The target was a DUF6445 family protein from Xenorhabdus bovienii.

Target sequence: MSYINEDVSASCPKPDGFAQGKFRIAVANDNEKRRDNVHVDQQKYSGIVYLAPNSLCKGGVAFYKHEKTGEIFFNKTVIQSEEFPTFGGDDFHKRVLSYFKDADNWEKIGEIPMRFNRAVIIMARVFHGSTGIFGDSMENGRLTQHFEFYTNDN

Starting binder sequence: MATLREIAEELLRLAEALQRYFKEKRGIDLEAVVVDIGRDEETGEPYLRVTIFKDGKPKSSFVLRPRR

Modelled complex:
């Protein structure tokens, strides 16, 4: 479990050392944003506040089920399933990232639409990812504010 | 005035309470909690509409109002 959390659950390292209230802007050609891929987060809860004007809002955050197991959150059943990358080797983290990027492993089960001033608090180990690709600048991109909640059981 | 820390702490408390309640009382493992802000048309007082999600769908919705 712990050998996966840093690479799989973290969509963005803490580049500024801030744990709460970070603002992010995503644009249509930002293919390096891991939050748009299916993922889980290492924290217990992930908070997202949508701040794009409603006229720009598209998509939101989608939720997924693991195809082979039917599981909705990252657990031992998923890790032990067929074709899930086995631990070991220098390329293990790359193999796990590739697994999460392969759409054949995931079934979208629903989506919470984005709207201005809506907060979404996600049980962070459920499979999820941002949707809605729009914008090409700081003025018209997907503006969000993020919260990472860690608990004693982190 | 509510600080960023105070807002974050309230969101955490809400998530923990709802996750525990639905798990223990309803056997539901929540996926998300959605919070929307509204205003009472008659009084102008703010309120929160809280919706819990399971299987990618809303399961319950309720309103939280400021205490007096």
């Amino acid at each position: 479990m712990s050998y996966i959390n840093e690479d799989v659950s973290a969509s963005c390292p803490k580049p500024d050392g801030f744990a709460q209230g970070k603002f992010r802007i995503a644009v249509a050609n930002d293919n390096e944003k891991r939050r748009d891929n299916v993922h889980v987060d290492q924290q217990k809860y992930s908070g997202i506040v949508y701040l794009a004007p409603n006229s720009l809002c598209k998509g939101g955050v989608a939720f997924y089920k693991h195809e082979k197991t039917g599981e909705i959150f990252f657990n031992k059943t998923v890790i032990q399933s067929e074709e899930f990358p086995t631990f070991g080797g220098d390329d293990f983290h790359k193999r796990v990232l590739s697994y999460f990027k392969d759409a054949d492993n995931w079934e979208k089960i629903g989506e919470i639409p984005m709207r201005f001033n809506r907060a979404v608090i996600i049980m962070a180990r459920v499979f999820h990812g941002s949707t809605g690709i729009f914008g090409d600048s700081m003025e018209n991109g997907r503006l969000t504010q993020h919260f990472e909640f860690y608990t004693n059981d982190n | 005035m509510a600080t960023l820390r105070e807002i974050a702490e309230e969101l955490l408390r809400l998530a923990e309470a709802l996750q525990r309640y639905f798990k223990e009382k309803r056997g539901i493992d929540l996926e998300a909690v959605v919070v929307d802000i509204g205003r009472d048309e008659e009084t102008g007082e703010p309120y929160l509409r809280v919706t819990i999600f399971k299987d990618g769908k809303p399961k319950s919705s309720f309103v939280l109002r400021p205490r007096r």

All structures and binding effects described here were predicted by computation, and none was measured.

The first trial changed the binder's alanine 32 to tyrosine, phenylalanine 53 to tryptophan and aspartate 55 to lysine. Binding to the target probably deteriorated sharply. On the first strand, Tyr32 kept alanine's contact with target Phe63 and added Ile112, Ile122 and Val126. Trp53, on the second strand, also lay against target Ile112, while loop position 55 stayed peripheral. The added contacts did not explain the loss, although two enlarged rings may have crowded one patch.

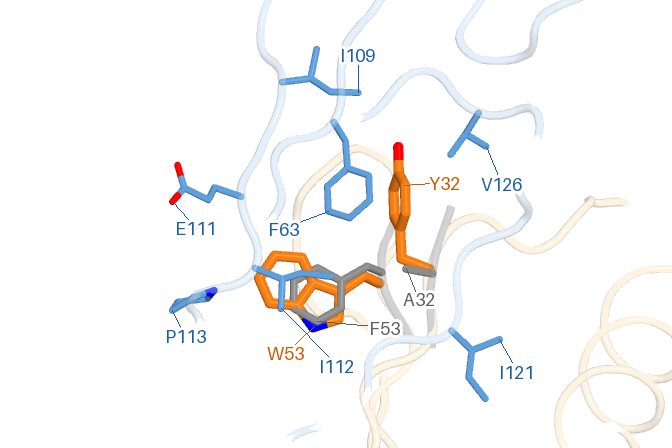
Alanine 32 to tyrosine and phenylalanine 53 to tryptophan, with old side chains gray, new ones orange and target residues, including Phe63 and Ile112, blue. Throughout, dashed lines are the polar contacts of just the one model drawn; only those that persist from model to model count as bonds in the text.

Valine 35 to methionine and phenylalanine 53 to isoleucine yielded a predicted binder equivalent to the parent sequence, the best design so far, which was retained. Met35 kept the backbone hydrogen bond to target Ala119 and reached Ile121, which binder Leu11 ceased to touch. Ile53 still covered target Ile112, suggesting that an aromatic ring was dispensable there.

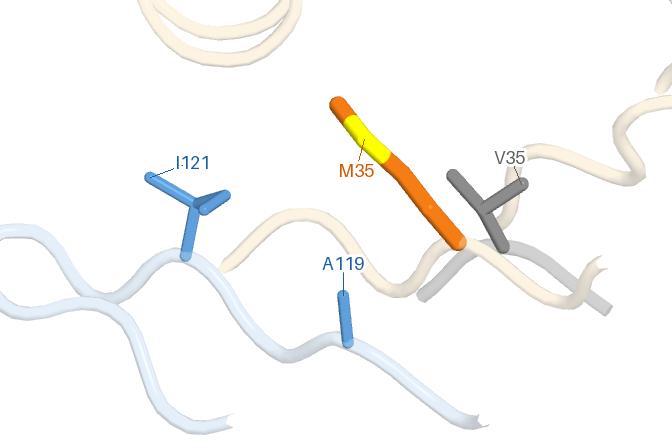
Valine 35 to methionine, with target Ala119 and Ile121.

For leucine 4 to alanine, aspartate 29 to glutamate, leucine 30 to alanine and phenylalanine 53 to methionine, predicted binding was far down. In the first helix, Leu4 had rested on target Gly21 and Phe147, whereas Ala4 only grazed Gln145. The other edited positions changed their contacts little, so lost hydrophobic coverage was a plausible cause.

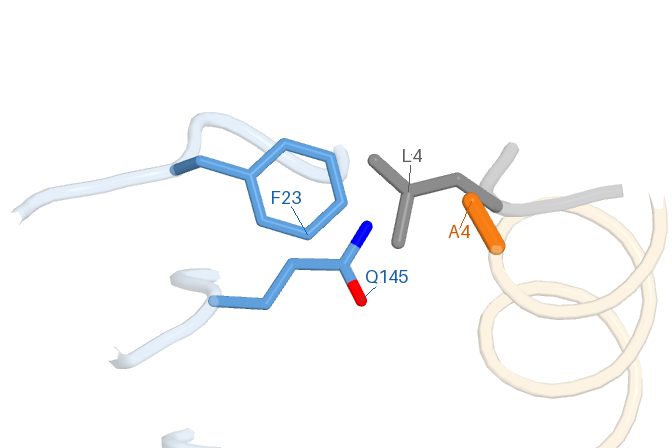
Leucine 4 to alanine near target Phe23 and Gln145, with the old binder laid onto the new pose.

A variant with leucine 4 to methionine, leucine 11 to valine, leucine 30 to tyrosine and aspartate 36 to serine was compared with the parent sequence. Its computed binding was much worse. The binder adopted a different pose, with Tyr30 against target Val49 and Asn117 and Met4 lacking any steady contact. Ser36 lost aspartate's salt bridge to target Arg118, but no single edit could be blamed.

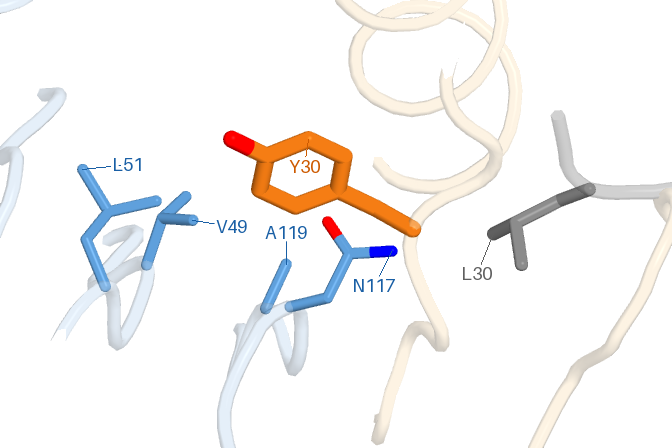
Leucine 30 to tyrosine near target Val49 and Asn117, with the old binder laid onto the new pose.

With glutamate 16 to methionine, alanine 32 to tyrosine and aspartate 36 to threonine, binding probably deteriorated greatly. Met16 stayed against target Tyr45, and Tyr32 again spread from target Phe63 to Ile112 and Ile122. The pose shifted, and neutral Thr36 could not pair with the charge of target Arg118. Either that loss or the bulk at position 32 may have been costly.

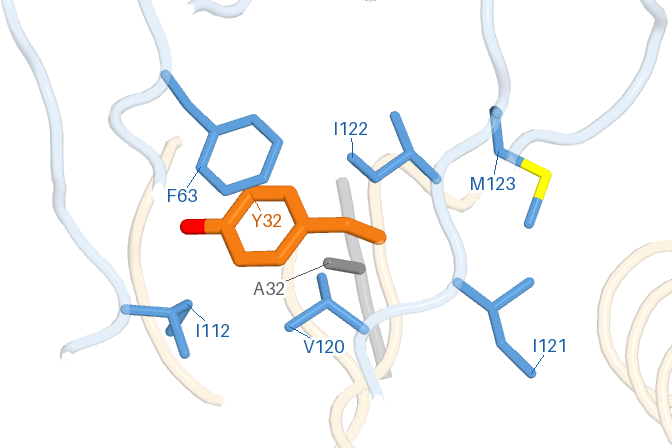
Alanine 32 to tyrosine, with target residues including Phe63, Ile112 and Ile122.

Leucine 12 to isoleucine, glutamine 19 to glutamate, aspartate 36 to glutamine and phenylalanine 53 to tyrosine yielded a looser predicted binder. Positions 12, 19 and 53 kept their partners. Gln36 hydrogen-bonded to target Arg118 and the backbone of Phe116 and Asn117, but these neutral bonds perhaps could not replace the salt bridge.

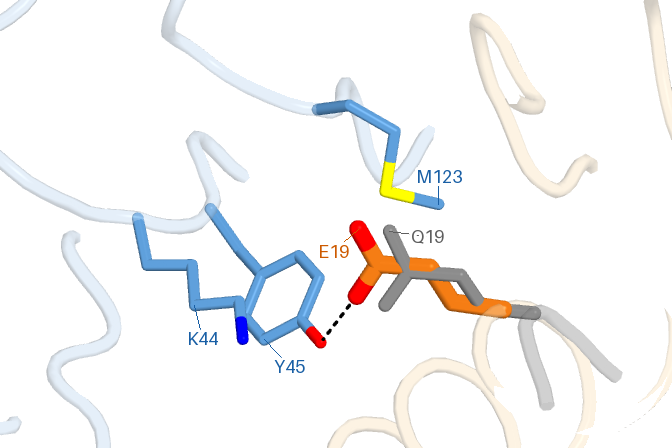
Glutamine 19 to glutamate, with target Lys44, Tyr45 and Met123.

The prediction for leucine 4 to lysine and lysine 54 to glutamate was that binding fell steeply. Lys4 only skimmed target Gly21 and Phe147, where leucine had packed, and Glu54 lost a marginal contact with target Ile72. A charged group was probably a poor match for the nonpolar surface facing position 4.

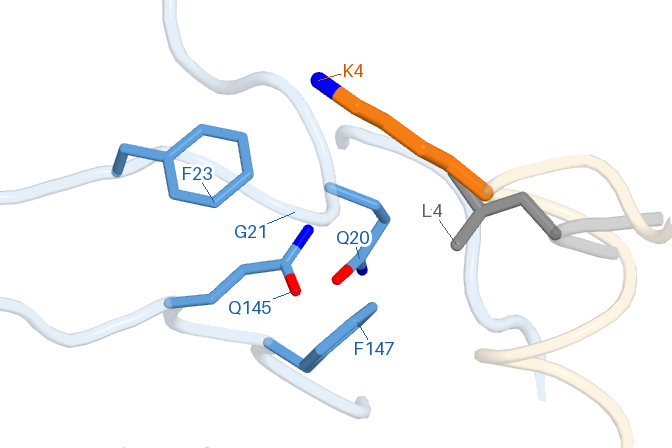
Leucine 4 to lysine, with target residues including Gly21 and Phe147.

The variant with leucine 11 to tyrosine and glutamine 19 to glutamate was weighed against the parent sequence. Its predicted binding was better, and it became the new parent. Leu11 had packed against target Ile121 alone, while the larger Tyr11 ring also reached Ala119, Phe147 and Phe149. Further along the helix, Glu19 kept its hydrogen bond to target Tyr45 and added a salt bridge to Lys44. Both edits suited their surroundings, and their contributions could not be separated.

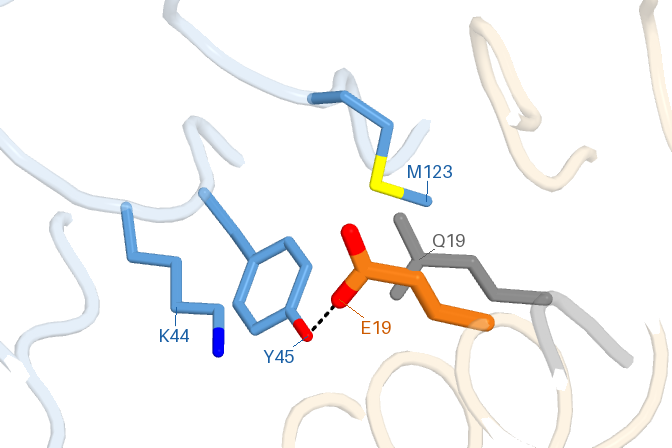
Glutamine 19 to glutamate, with target Lys44, Tyr45 and Met123.

For the variant with alanine 8 to glutamate, glutamate 9 to aspartate, aspartate 36 to glutamate and aspartate 55 to threonine, binding probably deteriorated markedly. The pose shifted, and no edited residue held a steady contact. Ala8 had faced target Phe147 and Phe149, an unfavorable setting for a carboxylate. Glu36 lost the bridge to target Arg118 despite keeping its charge.

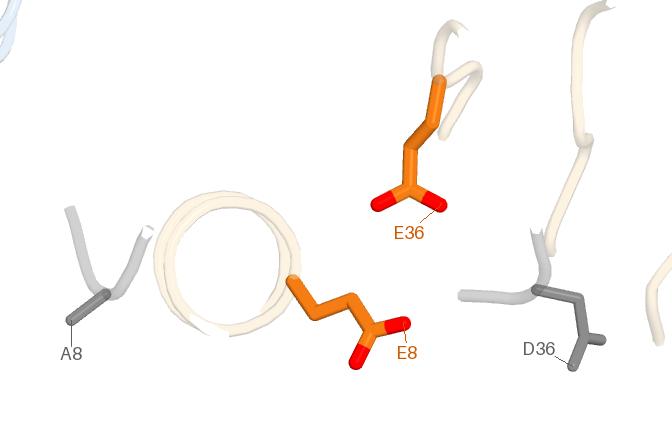
Alanine 8 to glutamate and aspartate 36 to glutamate, with the old binder laid onto the new pose and no target residue close enough to draw.

Leucine 4 to methionine, alanine 8 to methionine, glycine 38 to glutamate and aspartate 55 to asparagine yielded a tighter predicted binder, and all were carried forward. Both methionines packed against target Val49 and Phe147, and Met8 also reached Gly47 and Ala119. Positions 38 and 55 made little or no contact. The flexible nonpolar chains plausibly filled this surface better, even though binder Glu19 lost its salt bridge in this model.

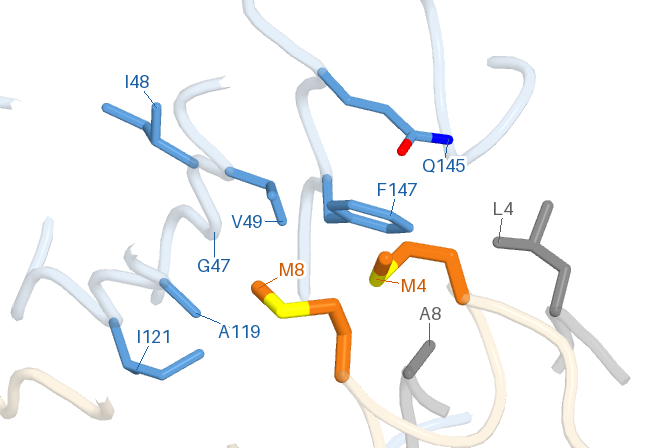
Alanine 8 to methionine and leucine 4 to methionine, with target residues including Gly47, Val49, Ala119 and Phe147.

After leucine 12 to lysine, alanine 32 to serine and valine 34 to tyrosine, computed binding was far down. The binder sat differently, and Lys12 lost leucine's contacts with target Ala10, Tyr45 and Phe149. Val34 had nestled against target Ile112, Arg118 and Val120, but Tyr34 met Ile121 instead. The ring may have been too large for the valine's site.

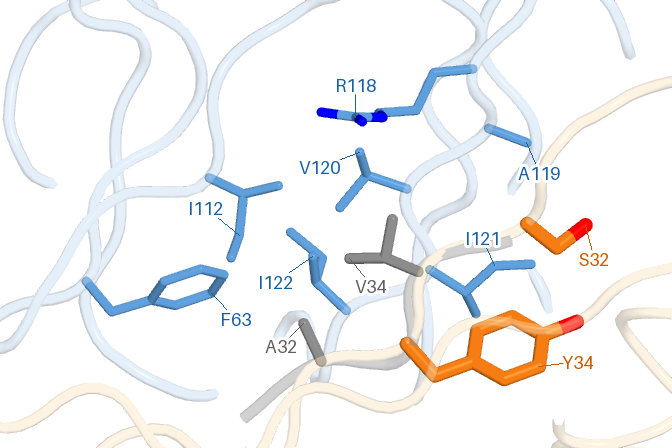
Valine 34 to tyrosine and alanine 32 to serine, with target residues including Ile112, Arg118, Val120 and Ile121.

A variant with glutamate 9 to glutamine, leucine 12 to lysine and alanine 32 to glycine was set against the parent sequence. Its predicted binding was about equivalent, and the parent stayed. Here Lys12 lay against target Tyr45 and Phe149, presumably through its hydrocarbon stem, while Gln9 and Gly32 remained marginal. Lysine alone was therefore unlikely to explain the preceding loss.

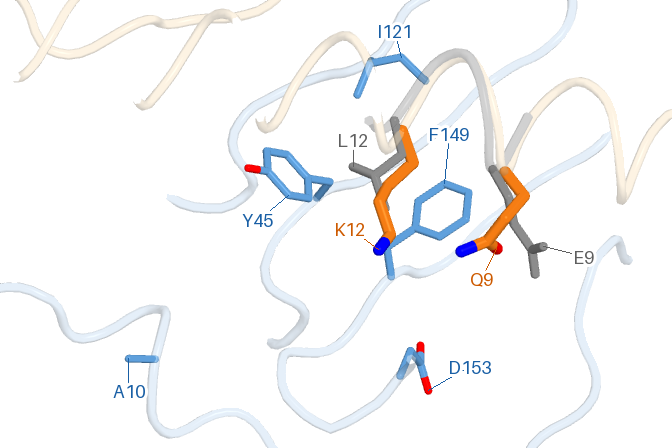
Leucine 12 to lysine and glutamate 9 to glutamine, with target residues including Tyr45 and Phe149.

With leucine 14 to phenylalanine and valine 35 to alanine, binding probably deteriorated substantially. Phe14 gained a contact with target Ile4, and Ala35 kept the backbone bond to target Ala119. These contacts did not account for the result, though shrinking the valine may have weakened support between the binder's strand and helix.

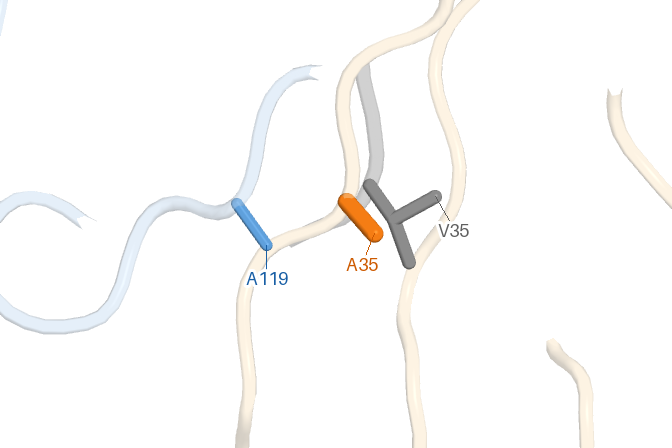
Valine 35 to alanine, with target Ala119.

Isoleucine 7 to arginine, leucine 12 to alanine and glutamate 31 to threonine yielded a tighter predicted binder, which became the parent sequence. Arg7 made no steady contact, and Ala12 kept only target Phe149, which binder Glu9 now also touched. Thr31 preserved the backbone bond to target Met123 and exchanged Phe63 and Ile72 for Val126. Threonine favors strands and may have steadied this pairing, but no variant isolated it.

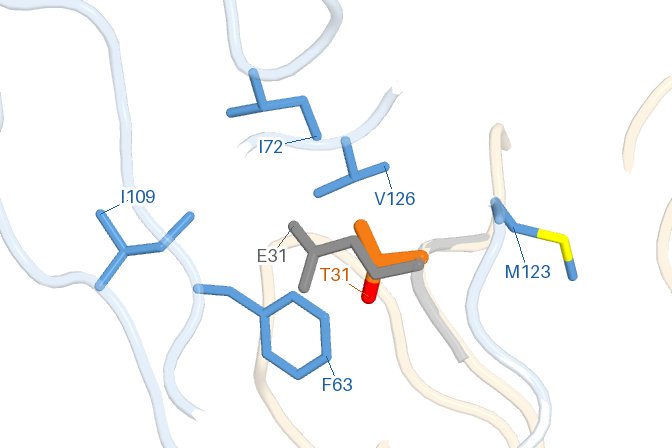
Glutamate 31 to threonine, with target residues including Phe63, Ile72, Met123 and Val126.

For glutamate 9 to lysine and aspartate 36 to leucine, predicted binding was down. The pose changed, Lys9 left target Phe149, and nonpolar Leu36 lost the bridge to target Arg118. Every replacement of Asp36 had accompanied a loss, though always alongside other edits.

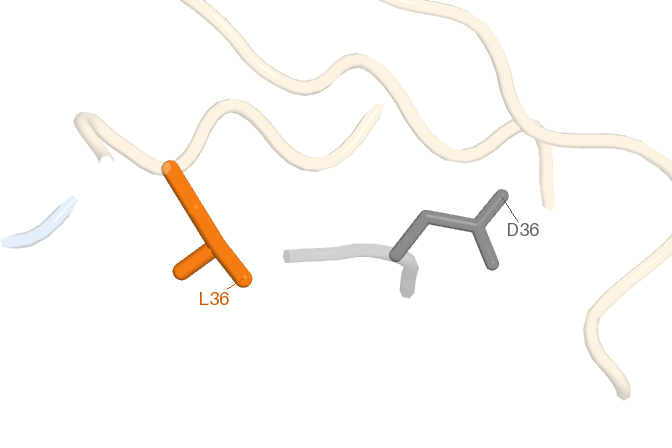
Aspartate 36 to leucine, with the old binder laid onto the new pose and no target residue close enough to draw.

The variant with glutamate 19 to leucine and arginine 20 to histidine was compared with the parent sequence. Its computed binding was far worse. Leu19 still touched target Tyr45 but could form neither the hydrogen bond to it nor the salt bridge to Lys44 that Glu19 made in the parent. His20 remained marginal. The pose shifted and binder Met4 left target Val49 and Phe147, suggesting that the polar contacts had helped position the helix.

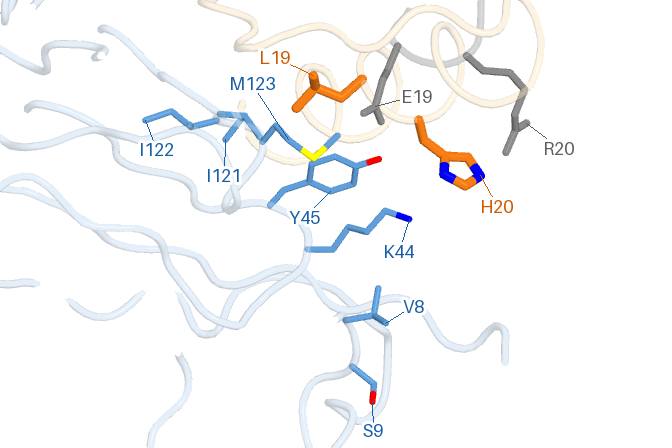
Glutamate 19 to leucine and arginine 20 to histidine, with target residues including Lys44 and Tyr45.

The best design came from the fourteenth trial and was predicted to bind far better than the start, with a confidently modelled interface. It carried Met4, Arg7, Met8, Tyr11, Ala12, Glu19, Thr31, Glu38 and Asn55.

Final binder sequence: MATMRERMEEYARLAEALERYFKEKRGIDLTAVVVDIERDEETGEPYLRVTIFKNGKPKSSFVLRPRR

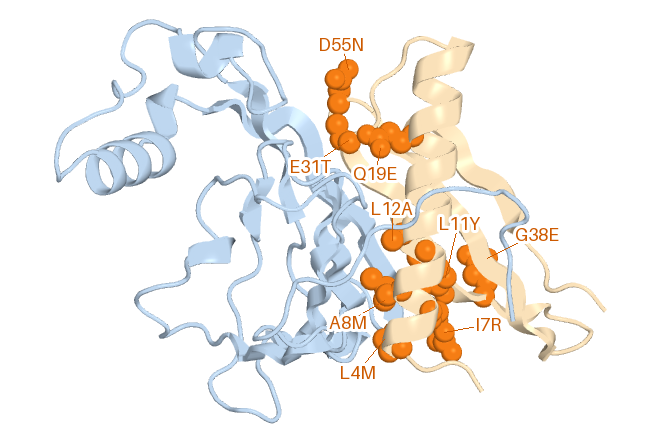
The final complex, with the target pale blue, the binder pale orange and side chains that differ from the start as orange spheres.

Against this target, the predictions favored a helix with sizeable hydrophobic side chains, Met4, Met8 and Tyr11, covering target Val49, Ala119, Ile121 and Phe147, with Glu19 reaching target Lys44 and Tyr45. Beside it, they favored a strand whose Thr31, Val33 and Val35 paired through the backbone with target Met123, Ile121 and Ala119. That strand did best with a small residue at 32, compact valine at 34 and aspartate at 36 opposite target Arg118. Binder positions 12 and 53 were more tolerant. The changes to avoid, all seen only in combination with others, were charges at 4 or 8, alanine at 4 or 35, tyrosine at 32 or 34, leucine at 19 and any replacement of Asp36.